# Nanobody design against a thioredoxin family protein

The starting design was a 120-residue nanobody (VHH) that found no reliable placement on its target, a thioredoxin family protein from Pseudomonadota. Structures and binding outcomes were all computed, and nothing was measured.

Target: MEIKVLGTGCAKCKATADLIAQVAAEAGKPVEIVKIEEMRQIVGYGVMTTPAVVVGEKVVHKGAVPSRDQVLVWLQEEA

Starting nanobody: QVQLQESGGGLVQPGGSLRLSCAASGSISKILLEGWYRQTPGNQRELVATIYFNGNTEYADSLKGRFTISRENAENTVYLQMNSLKPEDTAIYYCKYLIKIRRGHGRDYWGQGTQVTVSS

The predicted pose of the binder on its target:
């Protein structure tokens, strides 16, 4: 399962990637986290606020660090 | 609307066993996890055990080997088997369900709590 974290390397972007990795490990769900940091690519997803999270081809979250519950929902939905 | 019904608590002697259960009813779409937490006066709730949507389980380190979480799929019921109980296990035990309410969103539901008392 691939999850993209969109953002220019800010603290919230790192915290988002770290949280996704932590929740996935706790749930025993293997994930590949891909950081998208180039602004051209970020805008290409139609996102103007970061951090943003993409699962499959869909932006599922933007503008803040997600909650653990939100991450778990995303892991379940793309499994 | 989701309703949780906890049962199985009570008074037990040290070394004894109890089995807690928590049944969910109402409009239940997809259960993402079930969990058990406990709380003593003056302290925050602490995680005891979790069972995830894929069946994976997680336990608080100090309780591993004595407590077992399990799920009955047909009845939307989660259990906590507590063995070798000690006085320090005395607490109010709460069940929690995380249930999907729409795409990308889940909601926590908490039971009312059931008292477990371990004393001679």
């Amino acid at each position: 399962m691939e999850i993209k974290v969109l953002g220019t390397g800010c603290a919230k972007c790192k915290a988002t990637a770290d949280l996704i990795a932590q929740v996935a490990a706790e749930a025993g769900k293997p994930v590949e986290i891909v950081k998208i940091e180039e602004m051209r690519q970020i805008v290409g997803y139609g996102v103007m606020t970061t951090p943003a999270v993409v699962v499959g081809e869909k932006v599922v979250h933007k503008g803040a660090v997600p909650s653990r519950d939100q991450v778990l929902v995303w892991l379940q939905e793309e499994a | 609307q989701v309703q949780l019904q906890e049962s199985g608590g009570g008074l037990v002697q040290p070394g004894g066993s109890l089995r807690l259960s928590c049944a969910a009813s109402g409009s239940i779409s997809k259960i993402l996890l079930e969990g058990w937490y406990r709380q003593t006066p003056g302290n925050q709730r602490e995680l005891v055990a979790t069972i995830y949507f894929n069946g994976n389980t997680e336990y608080a380190d100090s309780l591993k080997g004595r407590f077992t979480i399990s799920r009955e799929n047909a009845e939307n019921t989660v259990y906590l088997q507590m063995n070798s109980l000690k006085p320090e296990d005395t607490a109010i035990y709460y069940c929690k369900y995380l249930i999907k309410i729409r795409r990308g969103h889940g909601r926590d539901y908490w039971g009312q709590g059931t008292q477990v008392t371990v004393s001679s």

Numbering is sequential along each chain, not an antibody scheme. Substituted residues are the binder's, and the residues they contact are the target's.

1. Asn54→Ser and Glu58→Arg changed two CDR2 residues that had no defined contacts. Scored against the target, the mutant showed a large gain in predicted affinity and became the best design so far. Ser54 hydrogen-bonded to the Ala27 backbone. Arg58 formed a salt bridge with Glu26, despite lying near the positively charged Arg68. Reversing the charge opposite Glu26 plausibly helped, though neither substitution was tested alone.

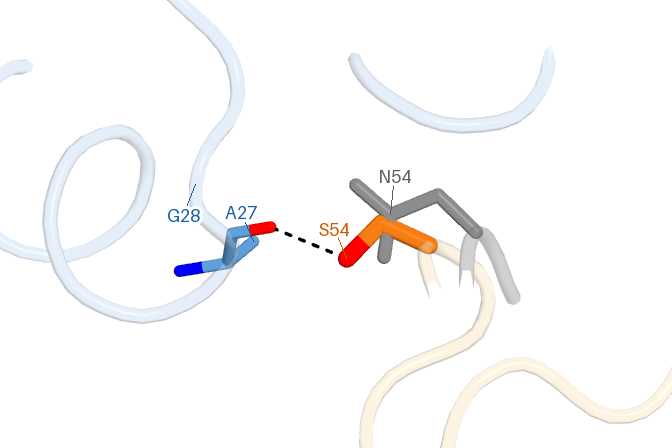
Asn54→Ser beside target Ala27 and Gly28, with the old side chain gray, the new one orange and target residues blue. Dashes in these pictures mark polar contacts in a single prediction; some don't hold up in repeat predictions, and the text doesn't count them.

2. Ser54→Gln replaced the serine bonded to the Ala27 backbone. It appeared to leave modeled binding about the same and was not kept. Gln54 only grazed Ala27, Gly28 and Lys29, suggesting that the serine's hydrogen bond was dispensable.

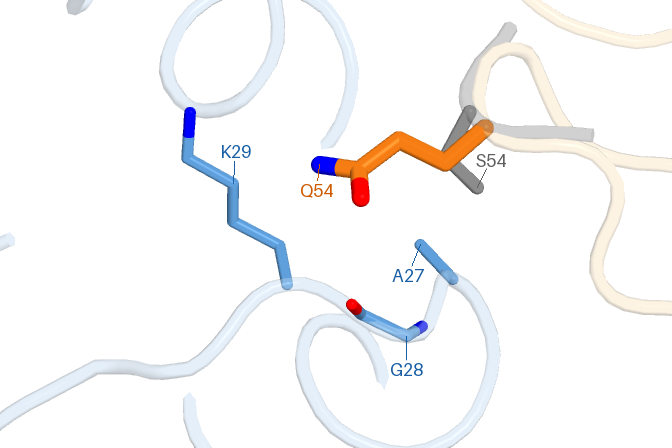
Ser54→Gln with target Ala27, Gly28 and Lys29.

3. Phe53→Asn removed a CDR2 ring that rested against Leu75 and Gln76. The mutant's predicted binding underperformed the best design so far. Asn53 hydrogen-bonded to Gln76, and binder Lys96 gained a salt bridge to Asp69, but binder Lys30 lost Gln76 and binder Lys100 lost Glu77. A small amide probably could not replace the ring's nonpolar cover of this helix.

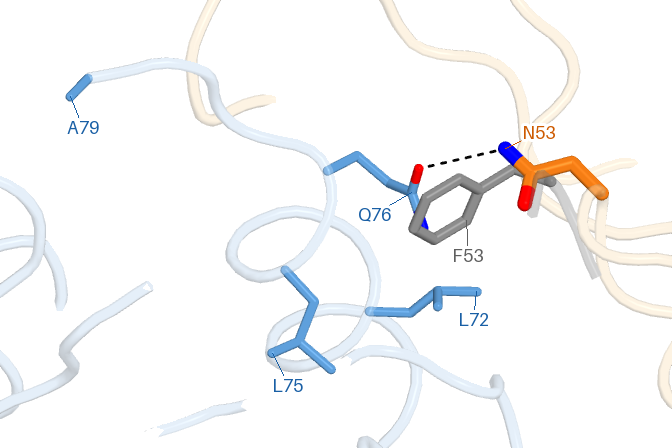
Phe53→Asn with target Leu72, Leu75, Gln76 and Ala79.

4. Leu32→Trp in CDR1 and Leu98→Ser in CDR3 altered leucines that touched Val73 and Gln76, and Asp69 and Leu72, respectively. Predicted binding was severely impaired. The nanobody no longer settled on the target, perhaps because tryptophan crowded the helix, serine left it uncovered, or both.

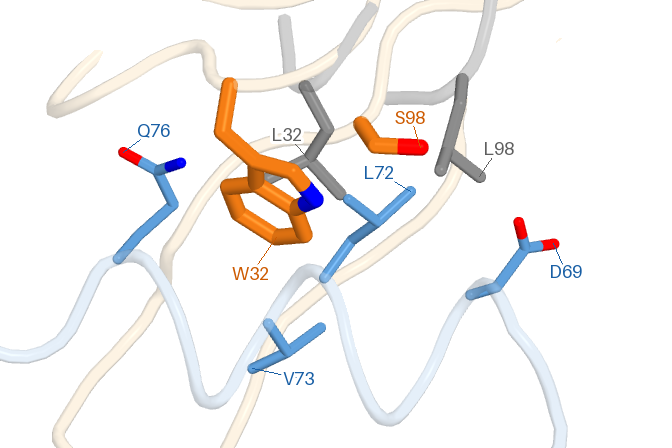
Leu32→Trp and Leu98→Ser with target Asp69, Leu72, Val73 and Gln76.

5. Asn56→Lys was paired with Gly104→His. Asn56, in CDR2, had bonded to the Glu26 backbone and touched Ala27, while the backbone of Gly104, in CDR3, had bonded to Glu77. Against the best design so far, the computed outcome was negative for binding. Lys56 lay against Ala27 and Gly28, and His104 reached Lys58, Val60 and Glu77. The added contact apparently did not repay the loss of both hydrogen bonds.

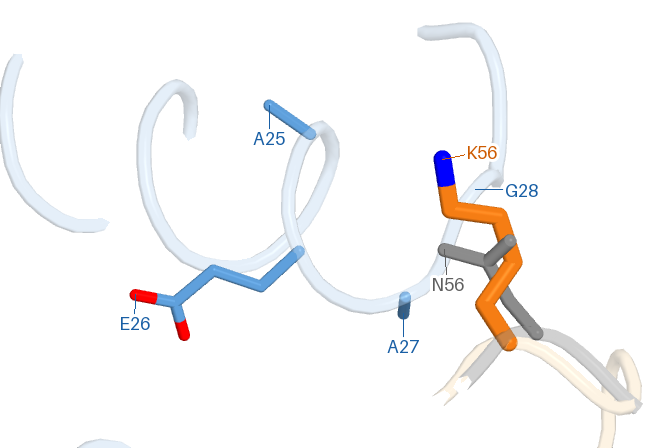
Asn56→Lys with target Ala25, Glu26, Ala27 and Gly28.

6. Tyr52→His accompanied Gly104→Asn, at the glycine bonded to Glu77. Tyr52, in CDR2, had hydrogen-bonded to Glu26 and nestled against Glu26, Ala27 and Leu72. The mutant showed a large loss in predicted affinity. No dependable binding position remained. Histidine may have been too short to span the two target helices, though Asn104 could also have contributed.

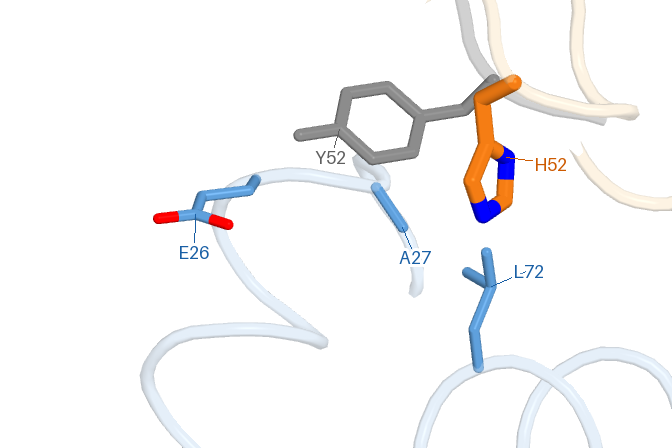
Tyr52→His with target Glu26, Ala27 and Leu72.

7. Leu33→Ser in CDR1 was combined with Phe53→Asn, changing the residues against Leu72 and against Leu75 and Gln76. The pair appeared to impair modeled binding. Ser33 hardly reached Leu72, and Asn53 again bonded to Gln76. Because Asn53 alone had already been unfavorable, any cost of the serine was unclear.

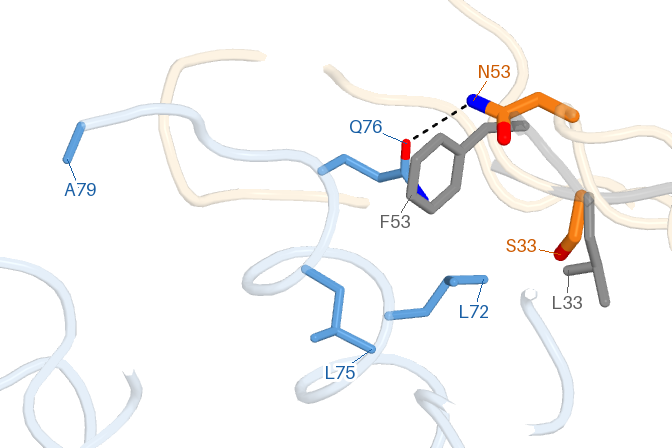
Phe53→Asn and Leu33→Ser with target Leu72, Leu75, Gln76 and Ala79.

8. Tyr52→Lys and Lys100→Arg replaced the tyrosine spanning Glu26, Ala27 and Leu72 and a CDR3 lysine salt-bridged to Glu77. Predicted binding fell far below that of the best design so far. The complex had no trustworthy arrangement. Since arginine preserved the charge at 100, losing the aromatic ring was the likelier cause.

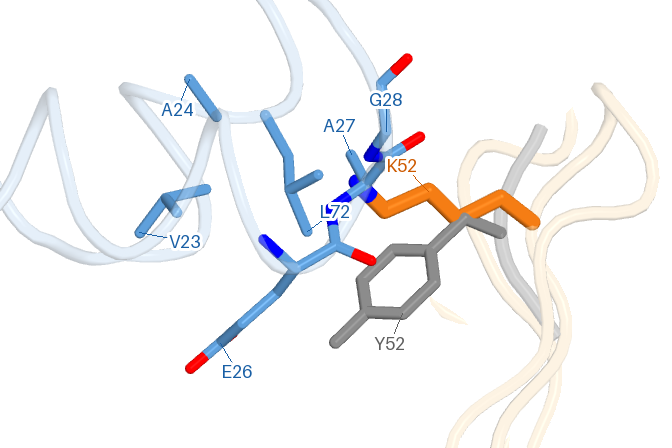
Tyr52→Lys, laid onto the earlier design's pose, with target Val23, Ala24, Glu26, Ala27, Gly28 and Leu72.

9. Tyr52→Ser and Phe53→Met removed adjacent rings that together covered Glu26, Ala27, Leu72, Leu75 and Gln76. Modeled binding was greatly impaired. The nanobody again lacked a definite placement, probably because too little of CDR2's broad contact surface remained.

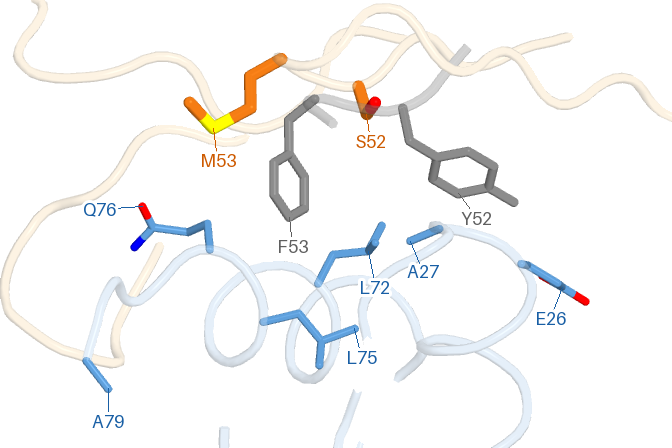
Tyr52→Ser and Phe53→Met with target Glu26, Ala27, Leu72, Leu75, Gln76 and Ala79.

10. Lys100→Gly removed the side chain that lay against Glu77 and paired with its charge. The computed result was negative for binding relative to the best design so far. Gly100 made no lasting contact, and binder Phe53 shifted from Leu75 to Ala27. The Lys96 salt bridge to target Asp69 reappeared, but apparently could not make up for the one lost at Glu77.

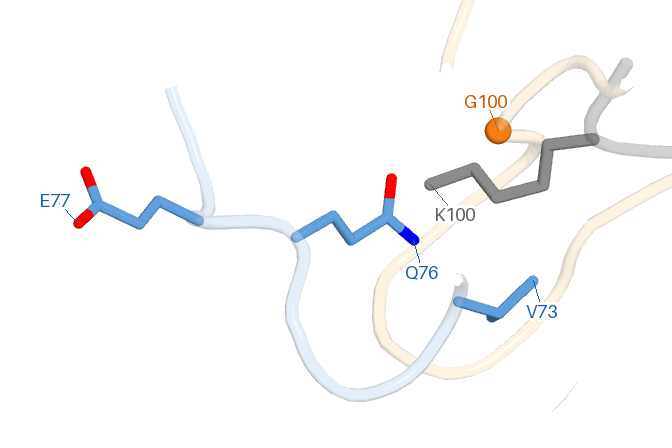
Lys100→Gly with target Val73, Gln76 and Glu77.

11. Gly104→Leu added a side chain where only the backbone had engaged Glu77. The mutant gained predicted affinity and became the best design so far. Leu104 kept that hydrogen bond and lay against Glu77 and the strand residues Val55, Lys58 and Val60. Binder Lys96 paired with Asp69 and binder Leu98 reached Val73, while CDR2 lost some contact. Covering the valines with a nonpolar side chain probably drove the gain.

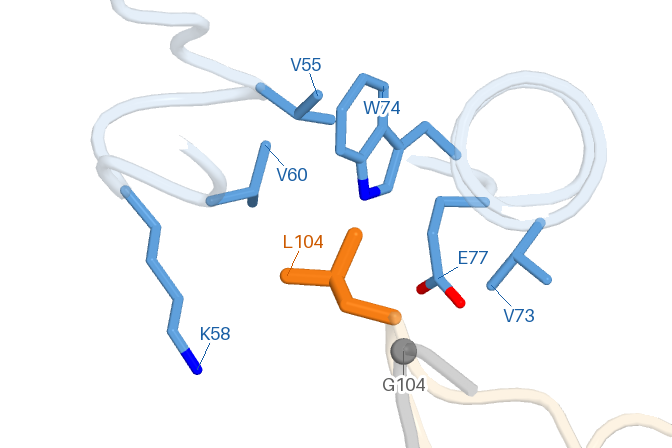
Gly104→Leu with target Val55, Lys58, Val60, Val73, Trp74 and Glu77.

12. Asn56→Gly and Leu104→Tyr changed the residue bonded to the Glu26 backbone and the leucine on the valine patch. Together they appeared to weaken modeled binding. Tyr104 retained the leucine's contacts, whereas Gly56 only brushed Glu26 and binder Leu98 lost Leu72. This pointed toward the missing Asn56 hydrogen bond without clearing the tyrosine.

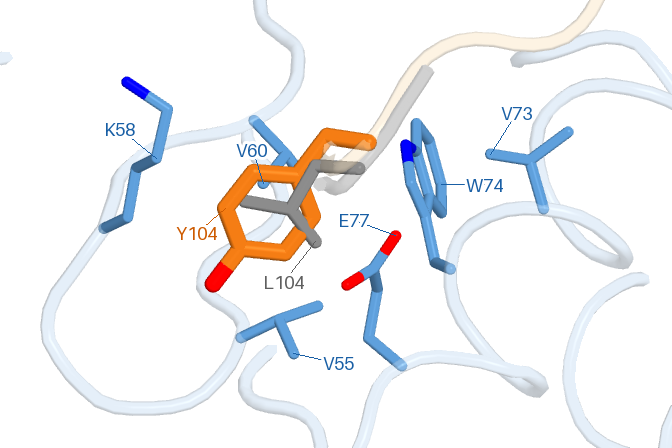
Leu104→Tyr with target Val55, Lys58, Val60, Val73, Trp74 and Glu77.

13. Leu32→Ile and Ser54→Gln altered the leucine now touching Leu72, Val73 and Gln76 and the serine bonded to the Ala27 backbone. In predicted binding, the mutant outperformed the best design so far and replaced it. Ile32 kept the same partners, and Gln54 bonded to the Gly28 backbone. Binder Phe53 gained Lys29 and Leu75, and binder Asn56 regained Ala27, while CDR3 shed some contact. CDR2 may have seated better, but although Gln54 had been neutral in an earlier background, neither substitution could be credited alone.

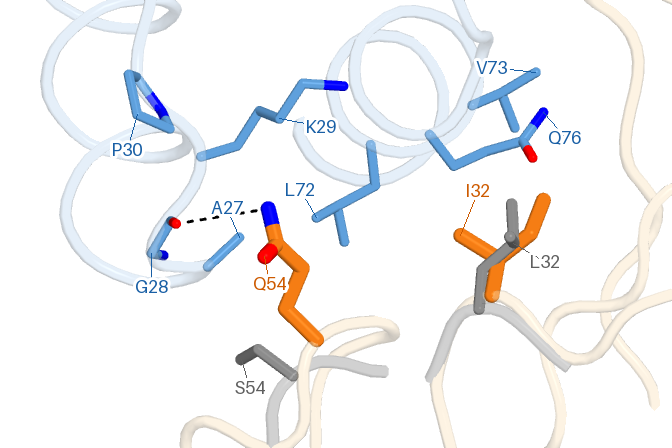
Leu32→Ile and Ser54→Gln with target Ala27, Gly28, Lys29, Pro30, Leu72, Val73 and Gln76.

14. Gln54→Asn and Leu104→Gly restored starting residues. Gln54 had bonded to Gly28, and Leu104 had covered Val55, Val60, Trp74 and Glu77. Predicted binding was impaired. Asn54 bonded to the Ala27 backbone instead, Gly104 kept only its backbone bond to Glu77, and binder Tyr52 and Asn56 lost their hydrogen bonds to Glu26. Uncovering the nonpolar patch likely contributed, consistent with mutant 11.

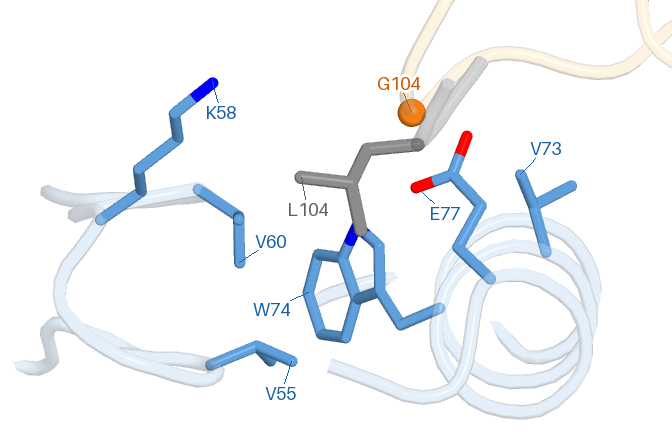
Leu104→Gly with target Val55, Lys58, Val60, Val73, Trp74 and Glu77.

15. Tyr52→Ile, at the tyrosine bonded to Glu26, came with Gly106→Trp, at a CDR3 glycine that skimmed Val73. The computed outcome was strongly negative for binding. Trp106 reached Gln70 and Val73. Ile52 still touched Ala27 and Leu72 but lost Glu26, and binder Gln54 lost its bond to Gly28. Nonpolar bulk at 52 seemed insufficient without the ring and hydroxyl, though the tryptophan may share the blame.

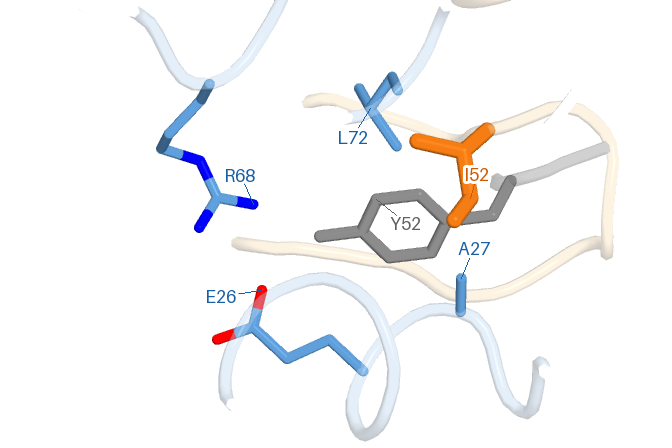
Tyr52→Ile with target Glu26, Ala27, Arg68 and Leu72.

16. Arg58→Met and Arg103→Thr replaced the arginine salt-bridged to Glu26 and a CDR3 arginine at the fringe of Glu77. The mutant suffered a large loss in predicted affinity. Met58 still touched Glu26, and Thr103 remained peripheral. Binder Gln54 lost Gly28 and binder Leu104 lost Val55. Losing the salt bridge probably outweighed any relief of repulsion from target Arg68.

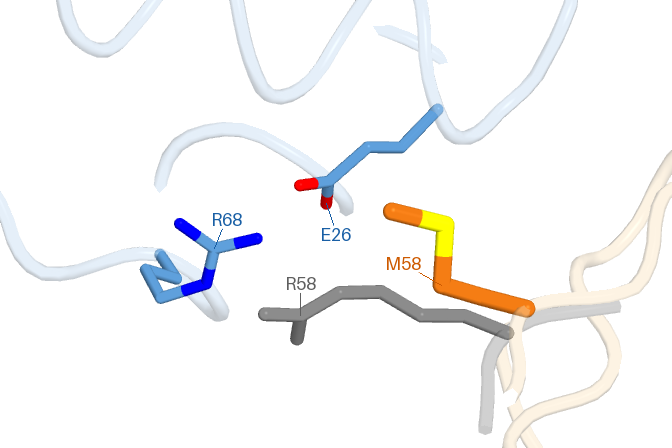
Arg58→Met with target Glu26 and Arg68.

The best design overall was mutant 13, carrying Leu32→Ile, Asn54→Gln, Glu58→Arg and Gly104→Leu. Its predicted binding was far better than the start's, with moderate confidence in the interface.

Final nanobody: QVQLQESGGGLVQPGGSLRLSCAASGSISKIILEGWYRQTPGNQRELVATIYFQGNTRYADSLKGRFTISRENAENTVYLQMNSLKPEDTAIYYCKYLIKIRRLHGRDYWGQGTQVTVSS

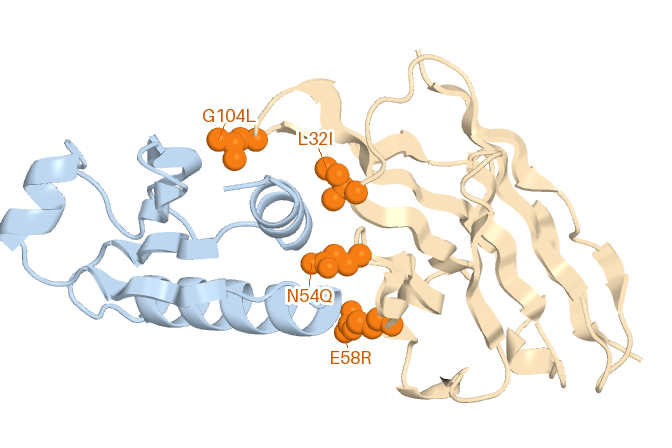
The whole final complex, with the target pale blue, the binder pale orange and side chains differing from the start as orange spheres.

The predictions favored nonpolar cover of the target's helices, edged by positive charges. Binder Ile32, Leu33, Phe53 and Leu98 covered the stretch from target Asp69 to Gln76, while Leu104 filled the target's Val55, Val60 and Trp74 patch and kept a backbone bond to Glu77. Binder Tyr52 linked Glu26 to Leu72, and every mutant lacking it fared far worse, though each carried a second substitution. Amides at binder 54 and 56 suited the target backbone from Glu26 to Gly28, with 54 the more tolerant position. Binder Arg58 and Lys100 answered target Glu26 and Glu77. Binder Lys96 paired with Asp69, but that bridge also appeared in poorer mutants.

The clearest changes to avoid were a small polar residue at binder 53 and loss of the positive side chain at 100. Paired substitutions also argued against replacing Tyr52, Asn56 or Arg58, and against tryptophan at 32 together with serine at 98.